The binder covers a patch of a DUF6894 domain-containing protein from Sphingobium, where a helix lies beside strands and an acidic loop. Aromatic and aliphatic side chains fill the middle of this surface, with polar and charged groups around them.

Target sequence: MRICVARYFFNMQSEPDLDGTEFDSDKDAKCAAVQFAGSLLAHEPGLISASDSWRLEVADEGGTIIYALTVAANDVPPGRPSFAT

The starting design is a helical minibinder of 67 residues: SSWKEEVKEILEEIGERKSNLHRRLINLFIENPATPSEIENAINIFGKKEKEKFERVKRILEREAAQ

Computed backbone of the complex, before any changes:
């Protein structure tokens, strides 16, 4: 059984995450990042429509970016008409 | 009321020294009070060290919802 934890930093273009957050593994930190993005979008859906995209980066203690979430949405231009068979 | 101020104080404490993004979510929780379920999920986002503080918030919210 592993009881080691590591510290991860969740950054978006702005001030660095000063304390970071401990998780048991890279996988747990990545899952937390997904949950984080989901919570932000649920509470602030305008986060997407305010920009072309936004990105959440997960870094380890060594400063290596191990995961990045990019969320983007755009209107789809009117498509070609469907062809009748 | 005093329970809203208590929740705000605990959430602000959690947000100290966190990233701007973490603080943004904390502020959203303060302005539009999260459900107890959302608070429970926040433990996974903010990490186990904040668990006790989030559980205090959850208990306050559950109490006020039950009235």
């Amino acid at each position: 059984m592993r009881i080691c934890v590591a510290r991860y930093f969740f950054n978006m273009q702005s001030e660095p995450d000063l304390d970071g957050t401990e998780f048991d593994s890279d996988k747990d930190a990545k899952c937390a990042a997904v949950q984080f993005a989901g919570s932000l979008l649920a509470h602030e859906p305008g986060l997407i429509s305010a920009s072309d995209s936004w990105r959440l980066e997960v870094a380890d203690e060594g400063g290596t970016i191990i995961y990045a979430l990019t969320v983007a949405a755009n209107d789809v231009p009117p498509g070609r008409p469907s062809f009748a068979t | 009321s005093s329970w809203k101020e208590e929740v705000k104080e605990i959430l602000e404490e959690i947000g100290e020294r966190k990233s701007n993004l973490h603080r943004r979510l904390i502020n959203l929780f303060i302005e539009n009070p999260a459900t107890p379920s959302e608070i429970e999920n926040a433990i996974n986002i903010f990490g186990k060290k904040e668990k006790e503080k989030f559980e205090r918030v959850k208990r306050i919210l559950e109490r006020e919802a039950a009235q």

Nothing here has been tested at the bench, so all structures and effects on binding are computed predictions. Each variant is built from and compared with the reference, the best design so far, beginning with the starting design. Substitutions always refer to the binder.

## Variant 1: L25E

Q: L25, in the binder's second helix, rests against target F36, S39 and L40. Does L25E enhance binding?

A: No, it is predicted to reduce binding. No reliable bound arrangement emerges, probably because a charged carboxylate is costly to bury against this largely nonpolar surface.

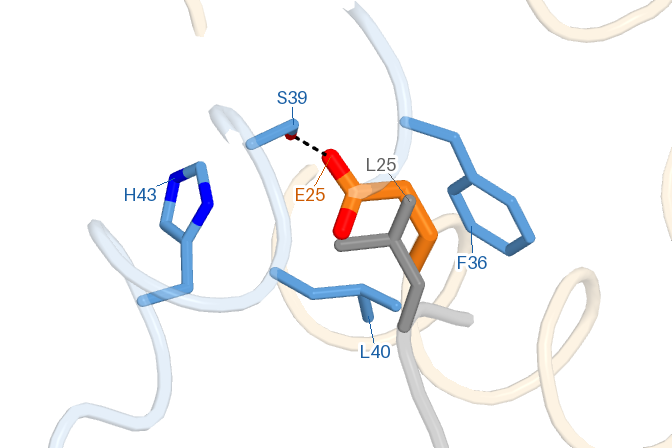
L25E beside target F36, S39, L40 and H43, with the old side chain gray, the new one orange and target residues blue. Only one of the repeated predictions is pictured each time, with dashes for its possible hydrogen bonds; the discussion ignores those that don't recur across predictions.

## Variant 2: G47H

Q: G47, in a binder loop, grazes target T21. Would the G47H variant lose grip on the target?

A: Yes, its predicted grip loosens, and its placement becomes uncertain. The loop may need glycine's small size or its unusual freedom of backbone angles.

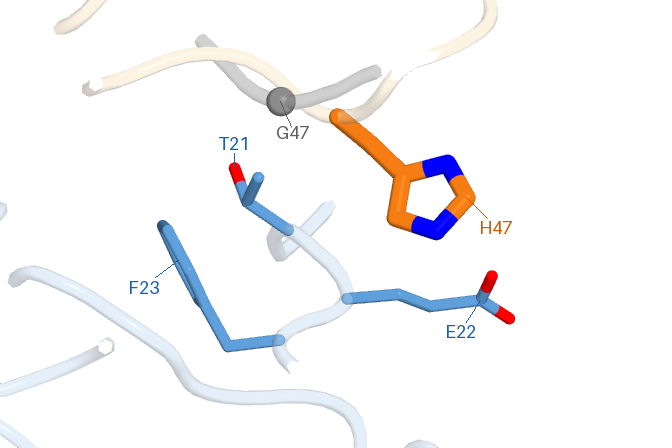
G47H with target T21, E22 and F23.

## Variant 3: L25G

Q: Could L25G, which removes the side chain lying on target F36, S39 and L40, weaken the interaction?

A: Yes, a weaker interaction is expected, with no dependable docking. Glycine likely leaves a gap in the hydrophobic contact and may also destabilize the helix.

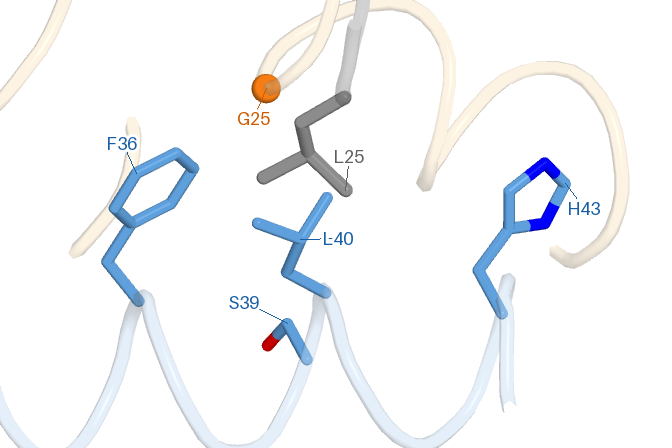
L25G with target F36, S39, L40 and H43.

## Variant 4: G47Q

Q: G47Q puts a flexible polar side chain on the loop position that skims target T21. What does it do to the strength of the complex?

A: It weakens the modelled complex and leaves its geometry unresolved. Since glutamine and histidine both fare poorly, the loss of glycine itself may be the problem.

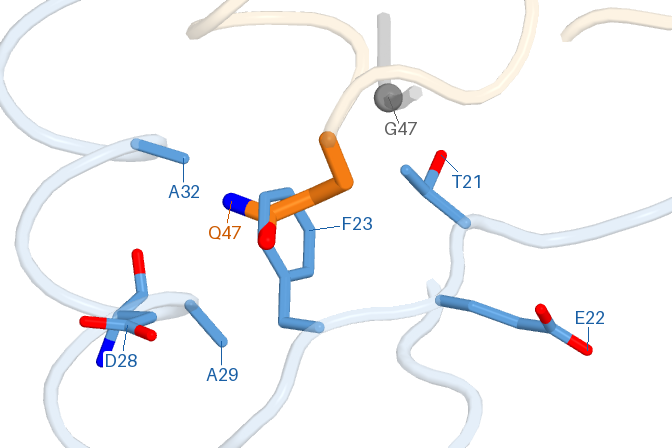
G47Q, overlaid on the reference's pose, near target T21, E22 and F23.

## Variant 5: I45V

Q: I45, in the binder's third helix, presses on target Q35 and F36. How does I45V change binding?

A: It leaves predicted binding about as is, and the reference stays. Valine reaches the same partners, so a smaller branched hydrophobe seems sufficient. Elsewhere, binder R24 gains a salt bridge to target E15, while binder L21 loses touch with target L40.

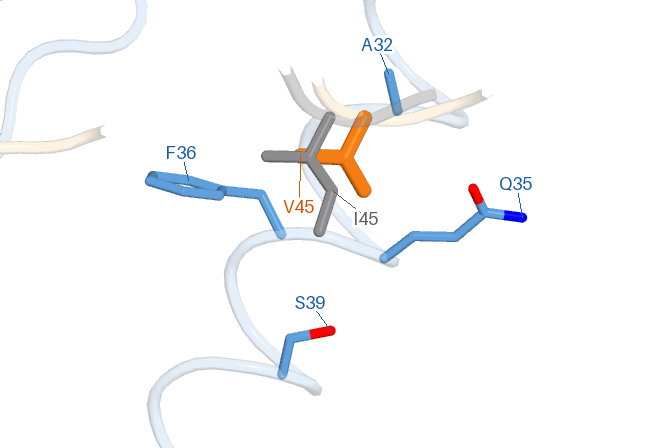
I45V with target A32, Q35, F36 and S39.

## Variant 6: H22L

Q: H22, in the binder's second helix, sits against target F10 and F36. Does H22L enhance binding?

A: No, computed binding falls, and the binder has no well-defined position. Leucine is more hydrophobic, but histidine's flat, polar ring may fit better beside these aromatics.

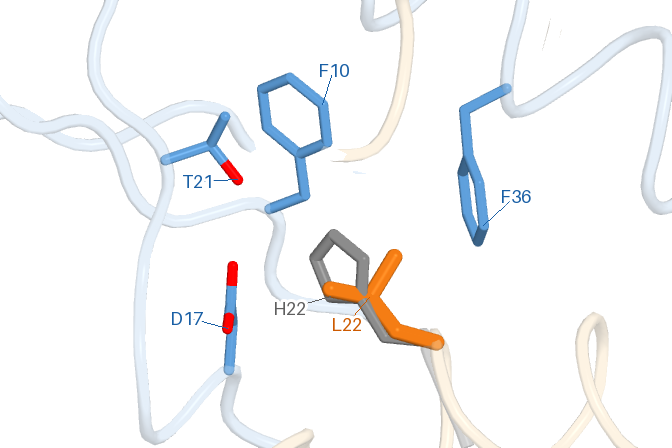
H22L with target F10, D17, T21 and F36.

## Variant 7: L25Y

Q: If L25Y replaced the leucine on target F36, S39 and L40 with an aromatic ring, would the binder lose grip?

A: No, its predicted grip stays about the same, and the reference keeps leucine. Tyrosine still covers target F36 and S39, suggesting that a large ring can serve here. Contacts shift nearby: binder S19 gains target L18 and D19, binder L21 trades target L40 for F10, and binder H22 leaves target F10 and F36.

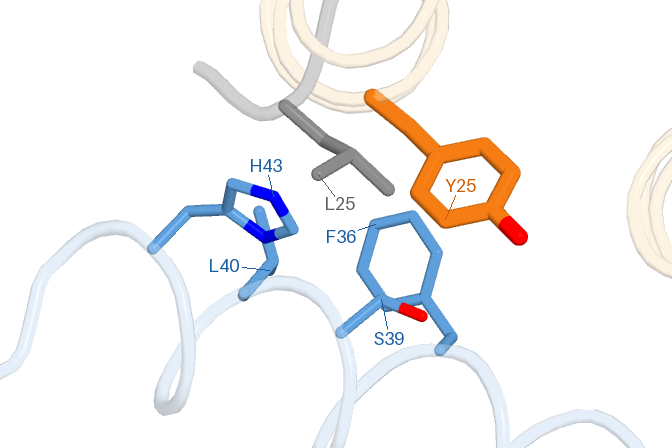
L25Y with target F36, S39, L40 and H43.

## Variant 8: F46N

Q: F46, ending the binder's third helix, only brushes target T21. Could F46N weaken the interaction?

A: Yes, the prediction is weaker binding, without a trustworthy bound structure. So slight a contact does not explain this; the ring may instead support the binder's own fold.

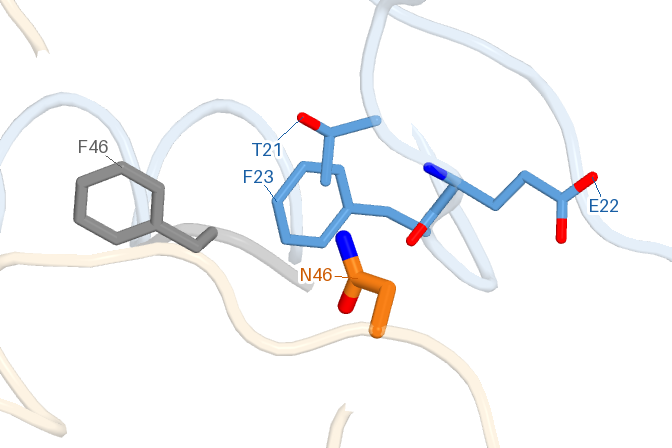
F46N, overlaid on the reference's pose, with target T21, E22 and F23.

## Variant 9: L25V

Q: L25V shortens the hydrophobic side chain facing target F36, S39 and L40. What does it do to the strength of the complex?

A: It is predicted to weaken it, and no clear binding mode remains. Since tyrosine is tolerated, valine may lack the necessary reach; it is also less suited to helices than leucine.

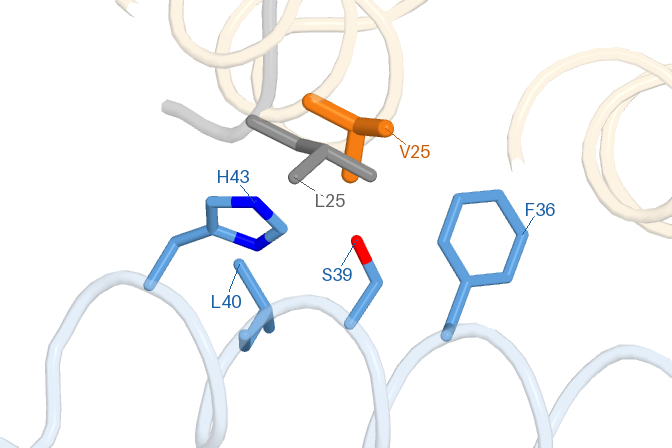
L25V with target F36, S39, L40 and H43.

## Variant 10: H22V

Q: H22V swaps the ring against target F10 and F36 for a small branched group. How does this change binding?

A: It erodes predicted binding and leaves the docking in doubt. As with leucine, an aliphatic group apparently cannot replace histidine's shape or polarity.

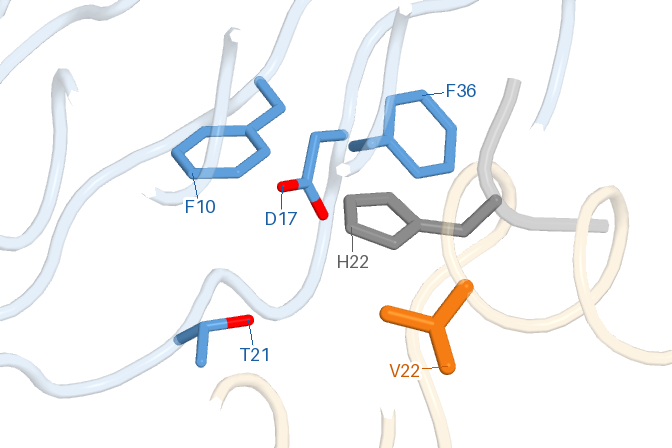
H22V with target F10, D17, T21 and F36.

## Variant 11: L21M

Q: L21 begins the binder's second helix, nestled among target M12, F36 and L40. Does L21M enhance binding?

A: No, predicted binding is essentially unaltered, so the substitution is not kept. Methionine holds target M12 and F36 but not L40, which seems enough hydrophobic contact to match leucine.

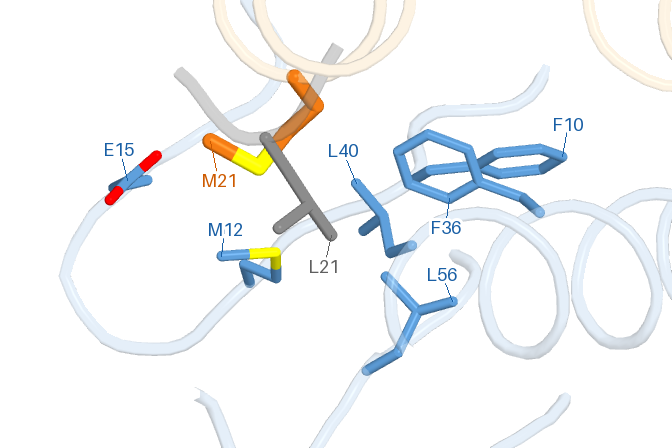
L21M with target F10, M12, F36 and L40.

## Variant 12: I45N

Q: If I45N put a polar amide where isoleucine meets target Q35 and F36, would the binder lose grip?

A: Yes, its grip is expected to loosen, and it cannot be placed reliably. Together with valine's tolerance, this suggests that the position needs a nonpolar surface.

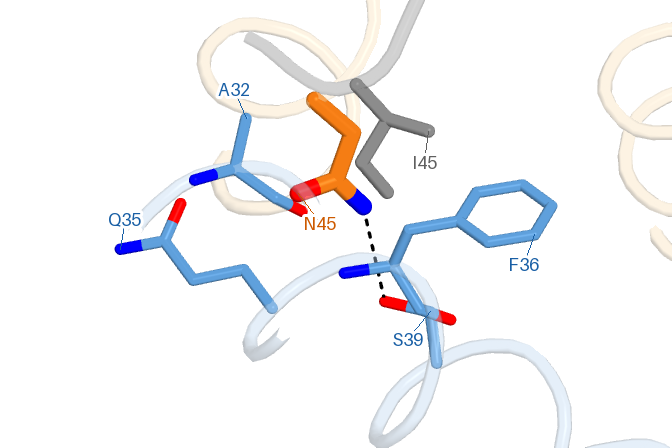
I45N with target A32, Q35, F36 and S39.

## Variant 13: E38D

Q: E38, in the binder's third helix, makes only glancing contact with target H43. Could E38D weaken the interaction?

A: Unlikely; it is predicted to strengthen it greatly, and this variant becomes the reference. Aspartate lies against target H43 and hydrogen-bonds to it. The charge is unchanged, so the gain probably comes from a shorter side chain holding the carboxylate where the histidine can use it.

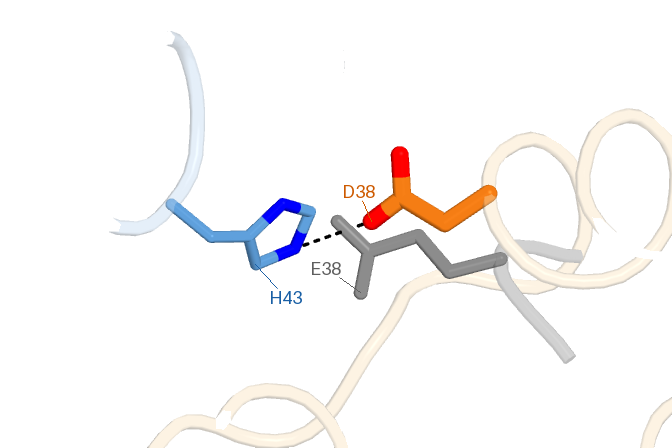
E38D with target H43.

## Variant 14: L21P

Q: L21P puts proline at the start of the second helix, where leucine contacts target M12, F36 and L40. What does it do to the strength of the complex?

A: It strengthens the modelled complex, making E38D+L21P the reference. Proline fits against target F10, M12, D17 and F36, and binder S19 gains hydrogen bonds to target D19. Proline is often comfortable in a helix's first turn, and its rigidity may steady the preceding loop.

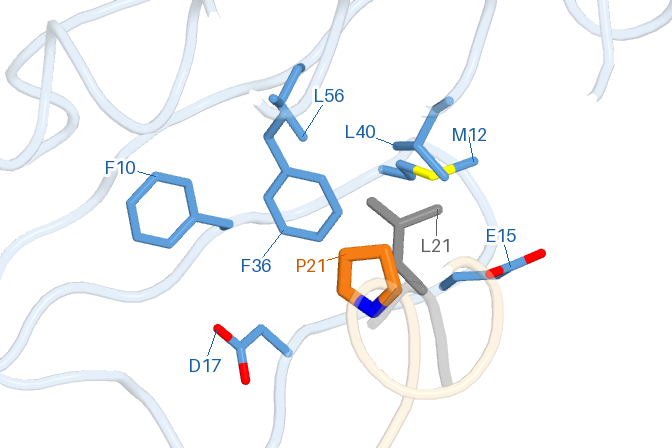
L21P with target F10, M12, D17, F36 and L40.

## Variant 15: K49F

Q: K49, in a binder loop, forms a salt bridge with target E22 but also lies near the positive target R7. How does K49F change binding?

A: It boosts predicted binding and is carried into the reference. Phenylalanine makes no lasting target contact, while binder S19 loses its contacts with target L18 and binder N44 its hydrogen bond to target Q35. Relief of charge repulsion may help, but the contacts do not fully explain the gain.

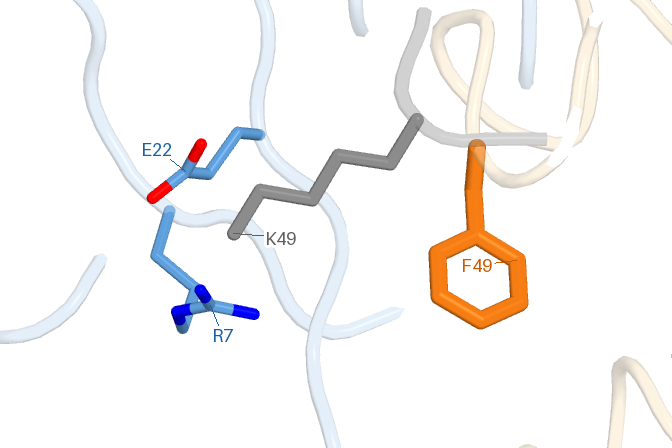
K49F with target R7 and E22.

## Variant 16: H22L in a new background

Q: In this reference, binder H22 touches target F10 and F36 and also hydrogen-bonds to target T21. Does H22L enhance binding here?

A: No, it again reduces predicted binding. Leucine finds no stable partner, the binder shifts, and its P21 comes away from target M12 and D17, although some new contacts form elsewhere. Histidine's combination of ring and hydrogen bond may help hold the binder in register.

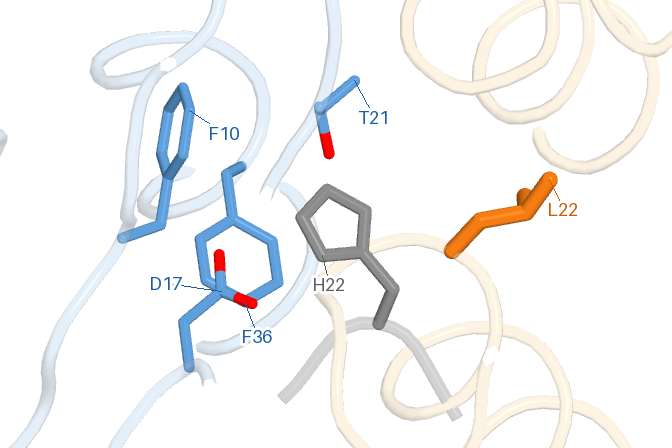
H22L in the new background, with target F10, D17, T21 and F36.

## Variant 17: K18N

Q: K18, in the loop before the binder's second helix, hydrogen-bonds to the backbone of target G20. Would the K18N variant lose grip?

A: Yes, its computed grip loosens. Asparagine merely grazes target D19, and binder H22 loses contact with target F36. The shorter side chain probably cannot span the distance that lysine does.

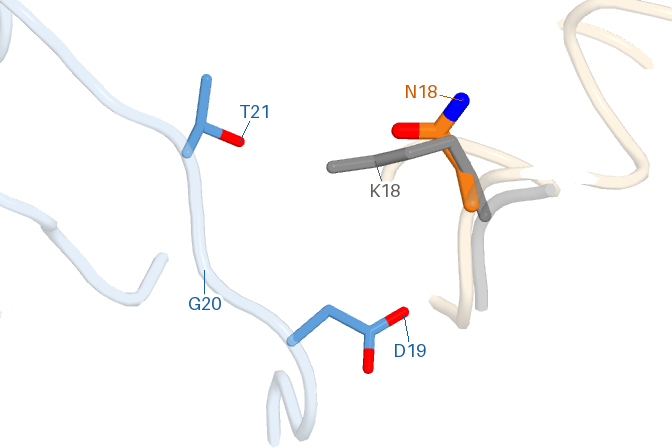
K18N with target D19, G20 and T21.

## Variant 18: N44S

Q: N44, in the binder's third helix, lightly touches target F23, A32 and Q35. Could N44S weaken the interaction?

A: Yes, it is predicted to weaken it. Serine keeps the same faint contacts, and binder K18 even gains a hydrogen bond to target T21, so the contacts leave this result unexplained.

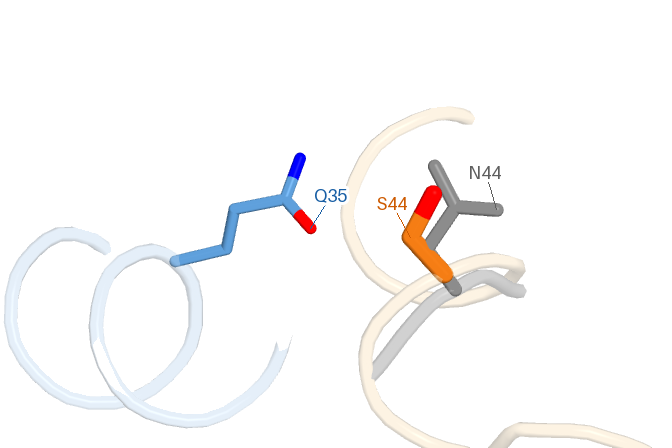
N44S with target Q35.

## Variant 19: R24M

Q: R24, in the binder's second helix, leans on target M12 and forms salt bridges with target E15 and E44. What does R24M do to the strength of the complex?

A: Nothing notable is predicted, and the reference keeps arginine. Methionine lies along target M12 and E15, while binder K18 gains a hydrogen bond to target T21. The lost salt bridges may be worth little in competition with water, or the new contacts may offset them.

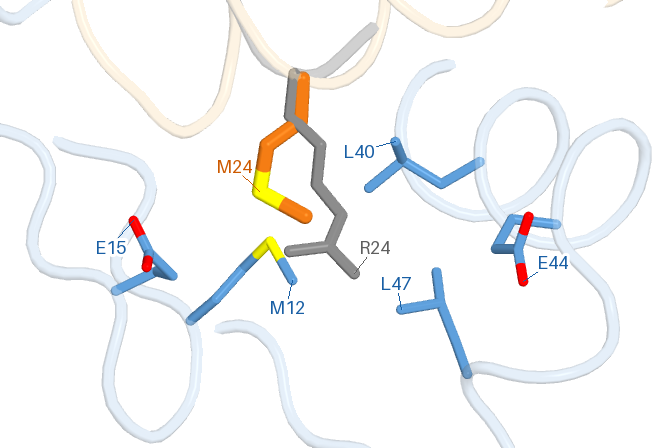
R24M with target M12, E15, L40, E44 and L47.

## What the predictions favor

The best design is E38D+L21P+K49F, with a confidently modelled interface and far better predicted binding than the start.

Final sequence: SSWKEEVKEILEEIGERKSNPHRRLINLFIENPATPSDIENAINIFGKFEKEKFERVKRILEREAAQ

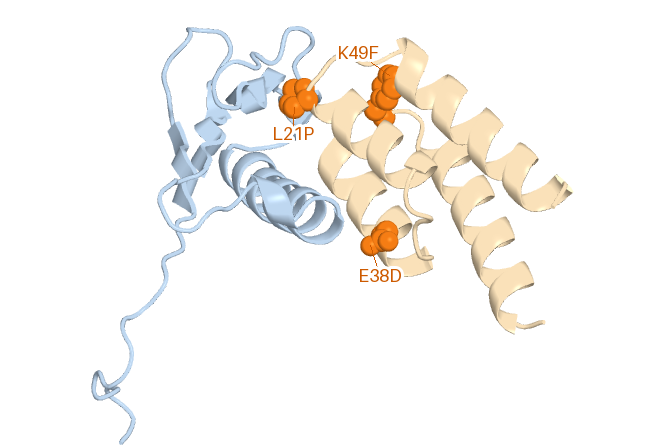
The final complex, with the target pale blue, the binder pale orange and the side chains from E38D+L21P+K49F as orange spheres.

The predictions favor a binder that surrounds target F36 using positions 21, 22, 25 and 45. Proline does best at 21, where methionine only matches leucine. Position 22 prefers histidine to leucine or valine. Position 25 needs a large, mostly nonpolar side chain such as leucine or tyrosine, rather than a short or acidic one. Position 45 accepts isoleucine or valine but fares poorly with asparagine.

Around this core, side-chain length appears to matter. Aspartate at binder 38, paired with target H43, gives the largest predicted gain, and lysine at binder 18 reaches the backbone of target G20. Binder S19 and N20 add hydrogen bonds to the target's acidic loop. Salt bridges seem less decisive: binder 24 takes arginine or methionine, and binder 49, near target R7, does better with phenylalanine than lysine.

The predictions also favor keeping binder N44, F46 and G47. They make little contact with the target, yet every substitution tried there lowers predicted binding.